Engineer: How does a small protein cover a helical surface where leucines, isoleucines and phenylalanines lie among serines and charged side chains? It has to bury the oily groups without stranding the polar ones. The target here is phasin from Mesorhizobium, and the binder is a 93-residue minibinder.

Target sequence: MSKTTEKTAEFIDNAYPAFDASKAIEQVSAFTEKGVEQSKEVLAKFKADSEMTQKALETSFASAKAASSNLSLKTIAVLRANTEAAFSHFEALIAVKSPSEFVELQTAFVRKQVESAVEQARELQAVTTKAVEDVSKPIKSVFEKAVKELKVA

Starting binder: SMTMMALREIRGFVRYLRGSAEEFHAVFGPNNPEDAREGYTFYRDTARGLKAFVRALRDETGGVSPAYAAEIEAILDEADELEDLAEELLAAL

Computed backbone of the complex, before any changes:
């Protein structure tokens, strides 16, 4: 009894990967702010080309907002799905009539939640990798252009 | 009992949702106010649903043992705290 309850609580905590998604969003946001700061230092040397640089910074901010919004909405969708599965599981547990039925329900729920958590983690990892790339490209382009113009001068 | 084990699972889920709400706010609140509103609304409504579910269970069981009653009240208290957190976060937007 105590072991089964502990495993179920651990599984529920692990099946809701909002913590992992939250960390990924934090890293993307911090990376974007640092990239913008570095770009501003280079820009001080190339004020004559400010319109192109401002557009690249605006694009980078828009990409960061879109990436963060995509991860936050995905996190909410995951929480909704896991909450619905949890309610269905609780309804089944309350209706259980035998110890063997209880064990079957807990075993099936644990397996399903582990499978869902693995898939959710892989999906969020892929989204995070793409988000970092999408936010980084405009900043890298501005920085590389500025360095190139310094060398020509 | 099997009923007590189910109640402890529900209580663990409320605690998970509370931690999830705190992390959701810490990460998304500053950066995405419109998405934050949707998330806080989800936590508020889920807390309300959990309370309604647990109250219906309490009413259906009738003369609940003292142990069941204590666990039910703990779940209701913790879901109230989650709802209050979500409402505070919504009000701050």
């Amino acid at each position: 009894m105590s072991k089964t309850t502990e495993k179920t609580a651990e599984f529920i905590d692990n099946a809701y990967p909002a913590f992992d998604a939250s960390k990924a969003i934090e890293q993307v946001s911090a990376f974007t702010e640092k990239g913008v700061e570095q770009s501003k230092e280079v820009l001080a040397k190339f004020k004559a080309d400010s319109e192109m640089t401002q557009k690249a910074l605006e694009t980078s901010f828009a990409s960061a907002k879109a990436a963060s919004s995509n991860l936050s909405l995905k996190t909410i969708a995951v929480l909704r799905a896991n909450t619905e599965a949890a309610f269905s599981h609780f309804e089944a547990l309350i209706a259980v009539k035998s110890p063997s039925e209880f064990v079957e329900l807990q075993t099936a729920f644990v397996r399903k939640q582990v499978e869902s958590a693995v898939e959710q983690a892989r999906e969020l990892q892929a989204v995070t990798t793409k988000a970092v790339e999408d936010v980084s490209k405009p900043i890298k382009s501005v920085f590389e252009k500025a360095v190139k113009e310094l060398k020509v001068a | 009992s099997m009923t007590m084990m189910a109640l402890r699972e529900i209580r663990g889920f409320v605690r998970y949702l509370r931690g999830s709400a705190e992390e959701f706010h810490a990460v998304f609140g500053p950066n995405n106010p419109e998405d934050a509103r949707e998330g806080y609304t989800f936590y508020r409504d889920t807390a309300r649903g959990l309370k309604a579910f647990v109250r219906a269970l309490r009413d259906e069981t009738g003369g609940v043992s003292p142990a069941y009653a204590a666990e039910i009240e703990a779940i209701l208290d913790e879901a109230d705290e989650l709802e209050d957190l979500a409402e505070e976060l919504l009000a701050a937007l």

Analyst: Two binder helices share the work. On the first, Met2 and Met5 meet target Phe102, while Ile10 and Phe13 cover target Phe90. On the second, Phe42, Leu50, Phe53 and Leu57 follow the target from Leu79 to Ile94. Every structure and outcome here is computed, with no experiment to confirm it. Each round compares a substitution with the reference, the best design so far.

Engineer: What does Glu23→Phe do on the first helix?

Analyst: Predicted affinity is lower. Glu23 has no steady target partner, yet with phenylalanine the binder cannot be placed reliably. The contacts do not explain why.

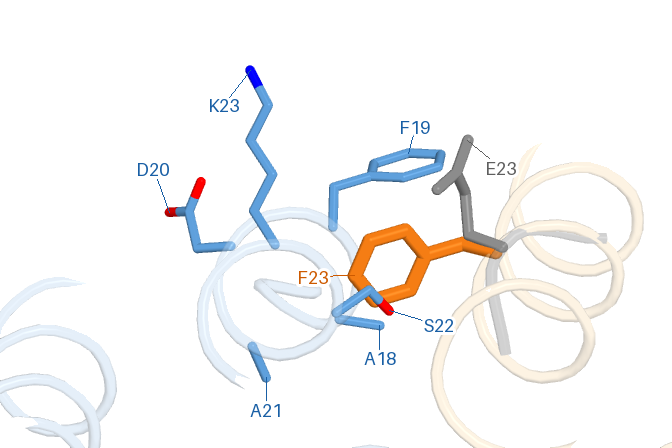
Glu23→Phe overlaid on the reference pose near target Phe19 and Ser22, with the old side chain gray, the new one orange and target residues blue. Dashes in these pictures mark polar contacts in a single prediction; some don't hold up in repeat predictions, and the text doesn't count them.

Engineer: And Glu23→Asp?

Analyst: This also lowers predicted affinity and leaves the pose uncertain. Aspartate keeps the negative charge on a shorter arm, so charge alone seems insufficient. Glu23 stays.

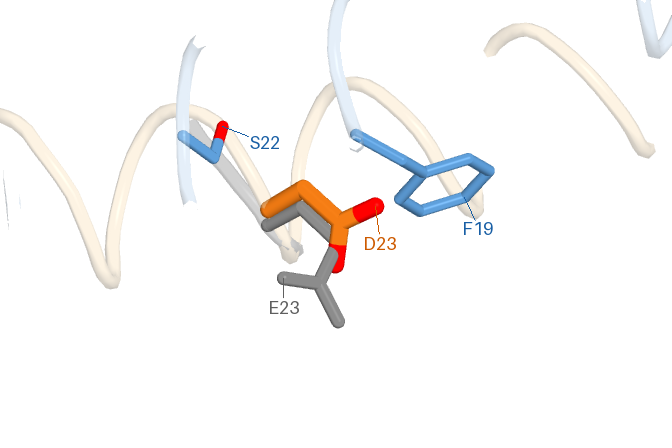
Glu23→Asp overlaid on the reference pose beside target Phe19 and Ser22.

Engineer: What about Phe24→Tyr, next door?

Analyst: Predicted affinity is about the same. Phe24 rests against target Ile76, whereas the tyrosine meets target Pro99 and Phe102 in a different binding pose. Similar outcomes can therefore hide different arrangements. The starting design remains the reference.

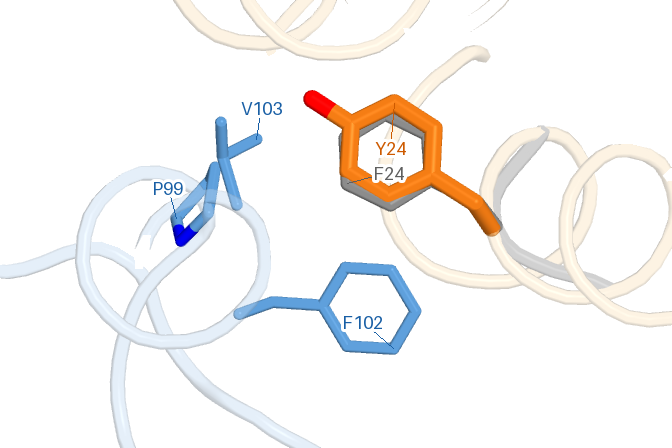
Phe24→Tyr with target Pro99, Phe102 and Val103, the old binder overlaid on the new pose.

Engineer: How does Thr61→Tyr fare on the second helix?

Analyst: Predicted affinity is higher, and this becomes the reference. Threonine makes no consistent contact, but tyrosine reaches target Ile94, which binder Ala6 now meets too. The longer aromatic side chain probably helps shield that isoleucine from water.

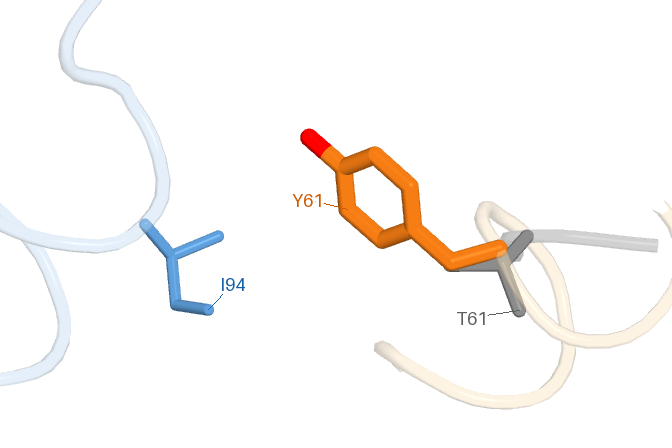
Thr61→Tyr beside target Ile94.

Engineer: And Leu57→Phe, a turn back along that helix?

Analyst: It gives lower predicted affinity. Leu57 lies against target Ile94, and the phenylalanine variant has no dependable pose. A rigid ring may fit poorly in the space that leucine fills, so the reference keeps Leu57.

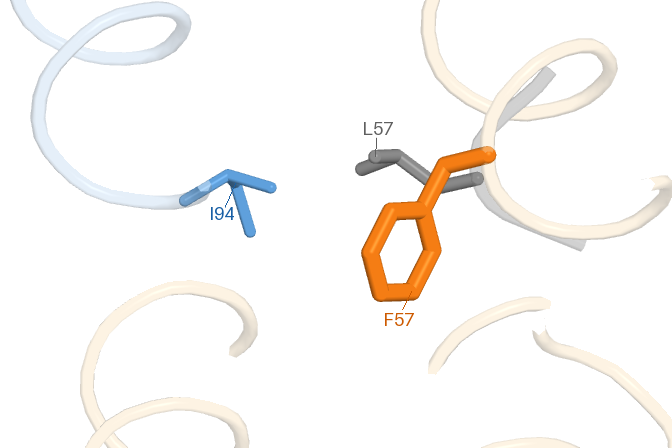
Leu57→Phe overlaid on the reference pose near target Ile94.

Engineer: What happens with Glu38→Asp, earlier in the second helix?

Analyst: Predicted affinity is essentially unchanged. Glu38 leans on target Ile76 and forms a salt bridge with target Arg80, while aspartate only grazes target Leu73 and Ile76. The bridge apparently adds little, perhaps because water competes for both charges. Glu38 is retained.

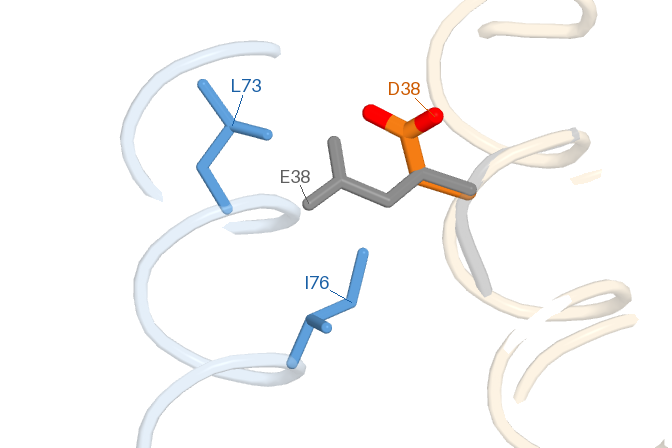
Glu38→Asp with target Leu73 and Ile76, the old binder overlaid on the new pose.

Engineer: What about Val27→Ala on the first helix?

Analyst: Predicted affinity is much higher. Val27 has no steady contact in the reference, and alanine just brushes target Ser22 and Ile25. New packing appears farther along the helix: binder Arg8 against target Thr8, binder Glu9 against target Phe11, and binder Tyr16 against the target's own Tyr16. Alanine is smaller and suits a helix better than valine, so it may let the target's N-terminal region settle against the binder. The reference now carries Ala27 and Tyr61.

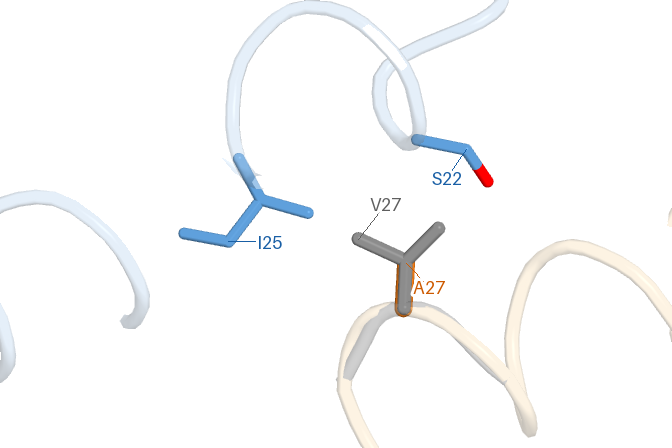
Val27→Ala with target Ser22 and Ile25, the old binder overlaid on the new pose.

Engineer: How does Asn32→Glu do in the loop between those helices?

Analyst: Predicted affinity is far lower. Asn32 hydrogen-bonds to target Ser68. Glutamate keeps such a bond, presses against that serine and adds a salt bridge to target Lys65. However, binder Arg8, Glu9 and Phe13 lose their packing with target Thr8, Phe11 and Tyr16, respectively. Those distant losses plausibly outweigh the local gains.

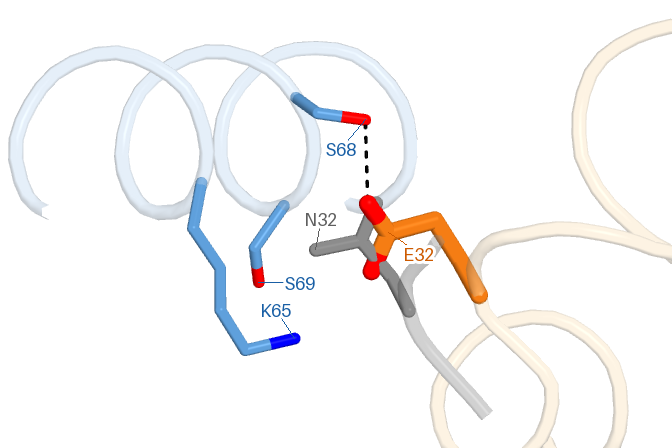
Asn32→Glu near target Lys65, Ser68 and Ser69.

Engineer: And Glu9→Tyr on the first helix?

Analyst: That lowers predicted affinity sharply. Glu9 lies against target Phe11 and hydrogen-bonds to target His89 and Gln106. Tyrosine trades these for packing with target His89, Phe90 and Leu93, while binder Arg8 and Tyr16 lose target Thr8 and Tyr16. The ring's contacts seem a poor replacement for the polar network.

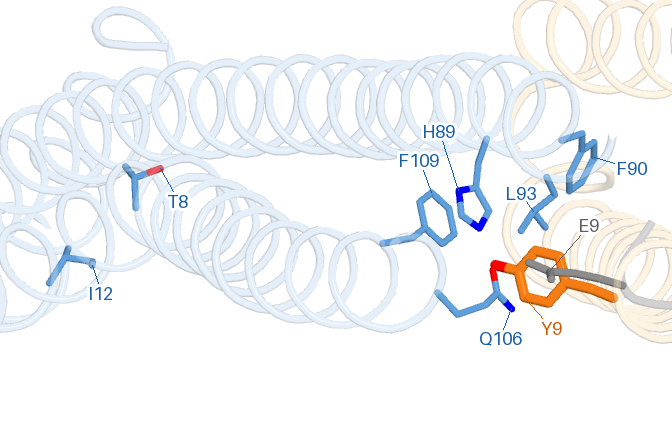
Glu9→Tyr among target His89, Phe90, Leu93 and Gln106.

Engineer: What does Met2→Leu do at the start of that helix?

Analyst: Predicted affinity holds about level. Both side chains sit against target Ser98, Pro99 and Phe102, suggesting that either hydrophobic shape serves. Binder Glu9 also picks up target Leu93, without evident benefit. The reference keeps Met2.

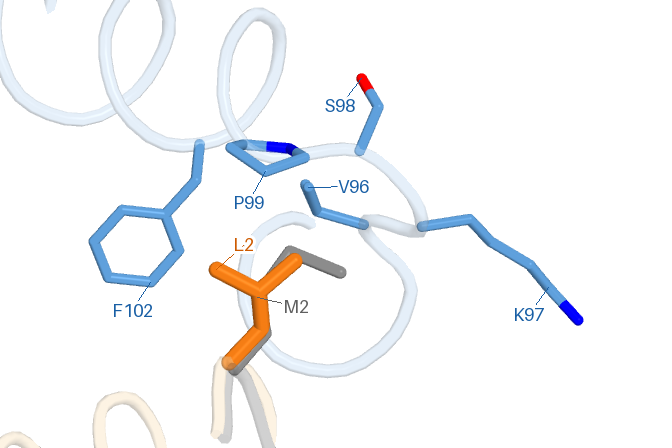
Met2→Leu beside target Ser98, Pro99 and Phe102.

Engineer: Back in the loop, what about Asn32→Gln?

Analyst: Predicted affinity is much lower. Glutamine preserves the hydrogen bond to target Ser68 and adds packing there, but the binder loses the same distant contacts as with glutamate. Since glutamine is neutral, the extra length they share is a likelier cause than charge. Asn32 stays.

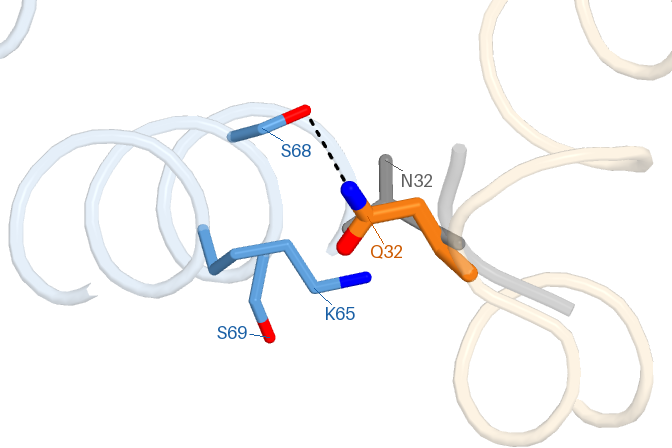
Asn32→Gln near target Lys65, Ser68 and Ser69.

Engineer: How does Gly39→Val fare on the second helix?

Analyst: It has far lower predicted affinity. Gly39 only skims target Ile76, and with valine no reliable pose emerges. Glycine may allow a close approach that a branched side chain obstructs.

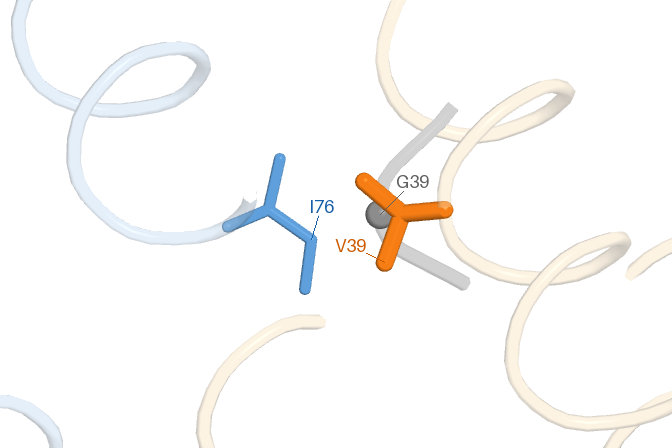
Gly39→Val beside target Ile76.

Engineer: And Asp35→Tyr, a turn earlier?

Analyst: Predicted affinity is lower by a wide margin. Asp35 nestles against target Ser69 and Ser72, hydrogen-bonding to both. Tyrosine touches target Ser69 and Leu73 without those bonds, and binder Ala6 and Arg8 lose target Ile94 and Thr8. A compact carboxylate appears better matched to the serine hydroxyls.

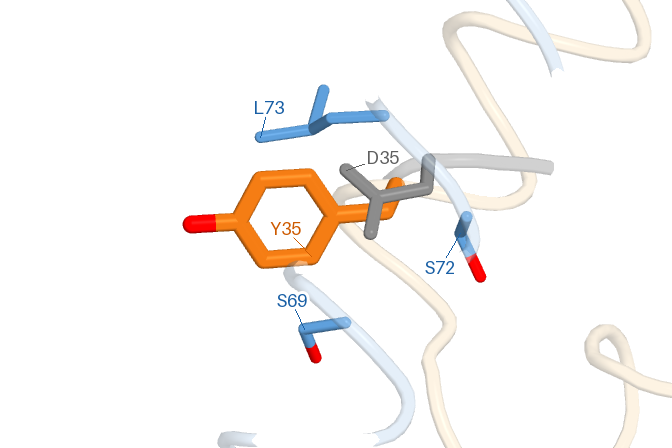
Asp35→Tyr with target Ser69, Ser72 and Leu73.

Engineer: What happens with Phe42→Tyr on the same helix?

Analyst: Predicted affinity falls steeply. Phe42 fits against target Leu79, Arg80 and Thr83, whereas the tyrosine variant's placement is uncertain. The added hydroxyl may crowd the site or be buried without a partner.

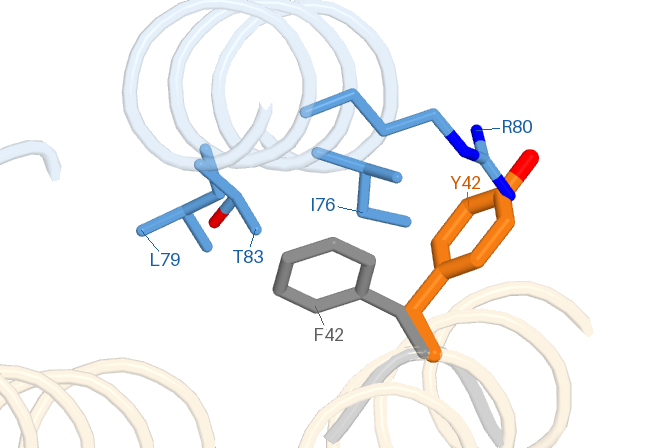
Phe42→Tyr overlaid on the reference pose near target Ile76, Leu79, Arg80 and Thr83.

Engineer: Returning to the first helix, what about Glu9→Lys?

Analyst: Predicted affinity is far lower, and there is no trustworthy pose to read contacts from. Lysine reverses the charge and cannot accept hydrogen bonds, which probably makes it a poor substitute beside target His89 and Gln106.

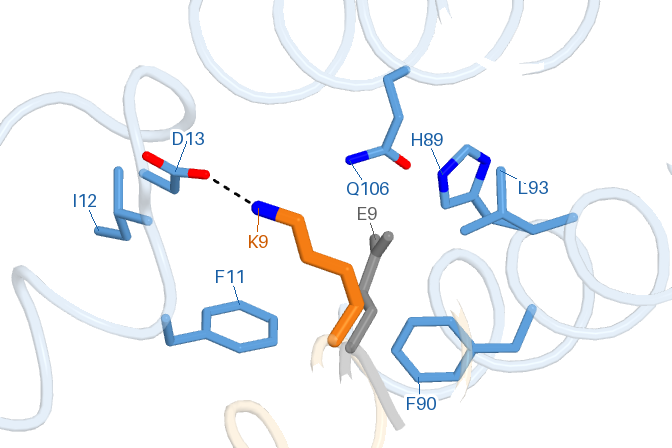
Glu9→Lys near target Phe11, His89 and Gln106.

Engineer: And Glu9→Gly?

Analyst: Again predicted affinity is much lower, with the pose unresolved. Glycine has no side chain to reach target Phe11, His89 or Gln106, and it may also loosen the binder's helix.

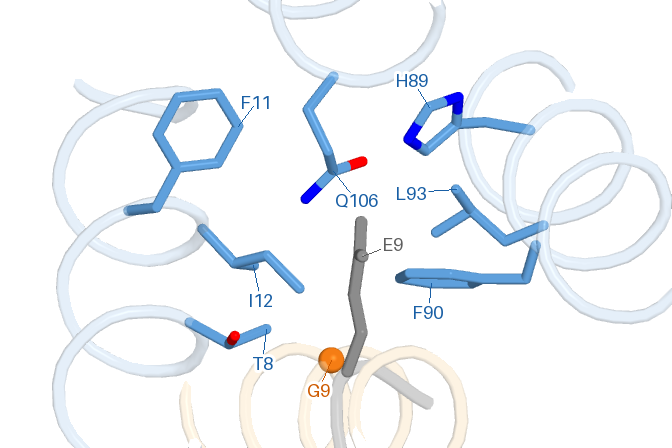
Glu9→Gly with target Phe11, Ile12, His89 and Gln106.

Engineer: What does Glu9→Gln give?

Analyst: Much lower predicted affinity. Glutamine still hydrogen-bonds to target Gln106 and lies against target Phe90, but it lacks glutamate's His89 bond and Phe11 contact. Binder Phe42 also loses target Thr83. Because glutamine is nearly the same size as glutamate, this and the other replacements point to a need for the carboxylate itself. Glu9 stays.

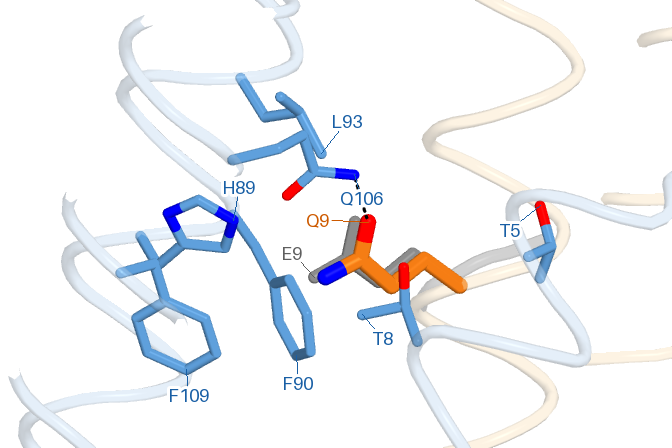
Glu9→Gln among target His89, Phe90 and Gln106.

Engineer: How does Gly49→Arg do on the second helix?

Analyst: Predicted affinity is higher, and Arg49 joins the reference. Glycine scarcely reaches target Phe87, while arginine lies against that ring and forms a salt bridge with target Glu84. Its hydrocarbon stem and charged tip seem to suit this mixed patch, even though binder Ala6 loses target Ile94.

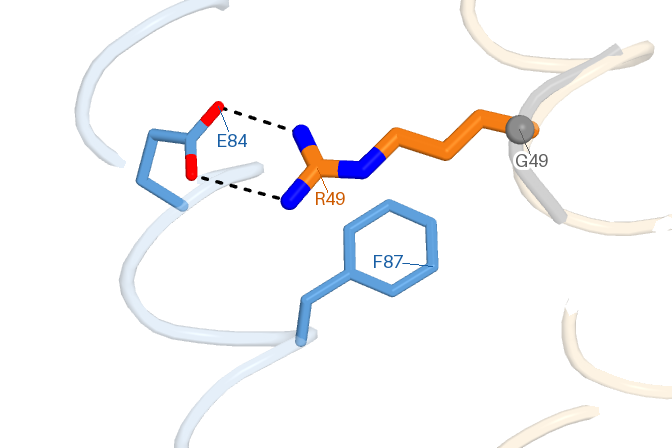
Gly49→Arg beside target Glu84 and Phe87.

Engineer: Which design ranks highest overall?

Analyst: The one combining Val27→Ala, Gly49→Arg and Thr61→Tyr. Its predicted affinity is far higher than the starting design's, and its interface is modelled with confidence.

Final binder: SMTMMALREIRGFVRYLRGSAEEFHAAFGPNNPEDAREGYTFYRDTARRLKAFVRALRDEYGGVSPAYAAEIEAILDEADELEDLAEELLAAL

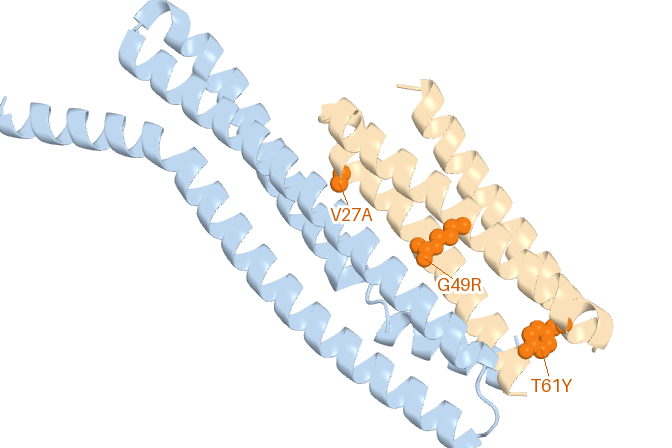
The final complex, with the target pale blue, the binder pale orange, and binder Ala27, Arg49 and Tyr61 as orange spheres.

Engineer: So what does this target want from a binder?

Analyst: The predictions favor a long hydrophobic face with precisely sized polar groups. On the binder, Phe42 covers target Leu79, Arg80 and Thr83, while Leu57 and Tyr61 cover target Ile94. Methionine or leucine serves at position 2. Binder Ile10, Phe13, Leu50 and Phe53 cover target Phe87 and Phe90, though no round tests them.

For polar contacts, they favor Glu9 toward target Gln106, Asn32 toward target Ser68, Asp35 toward target Ser69 and Ser72, and Arg49 spanning target Glu84 and Phe87. Glutamate is also preferred at binder position 23, where it hydrogen-bonds to target Ser22 in the final model. Position 38 accepts either acidic residue, and positions 27 and 39 do best small, as alanine and glycine.

They disfavor replacing Glu9, lengthening Asn32, putting valine at 27 or 39, placing aromatic rings at 23, 35 or 57, and adding a hydroxyl to Phe42. A new contact is best judged together with what happens across the rest of the interface.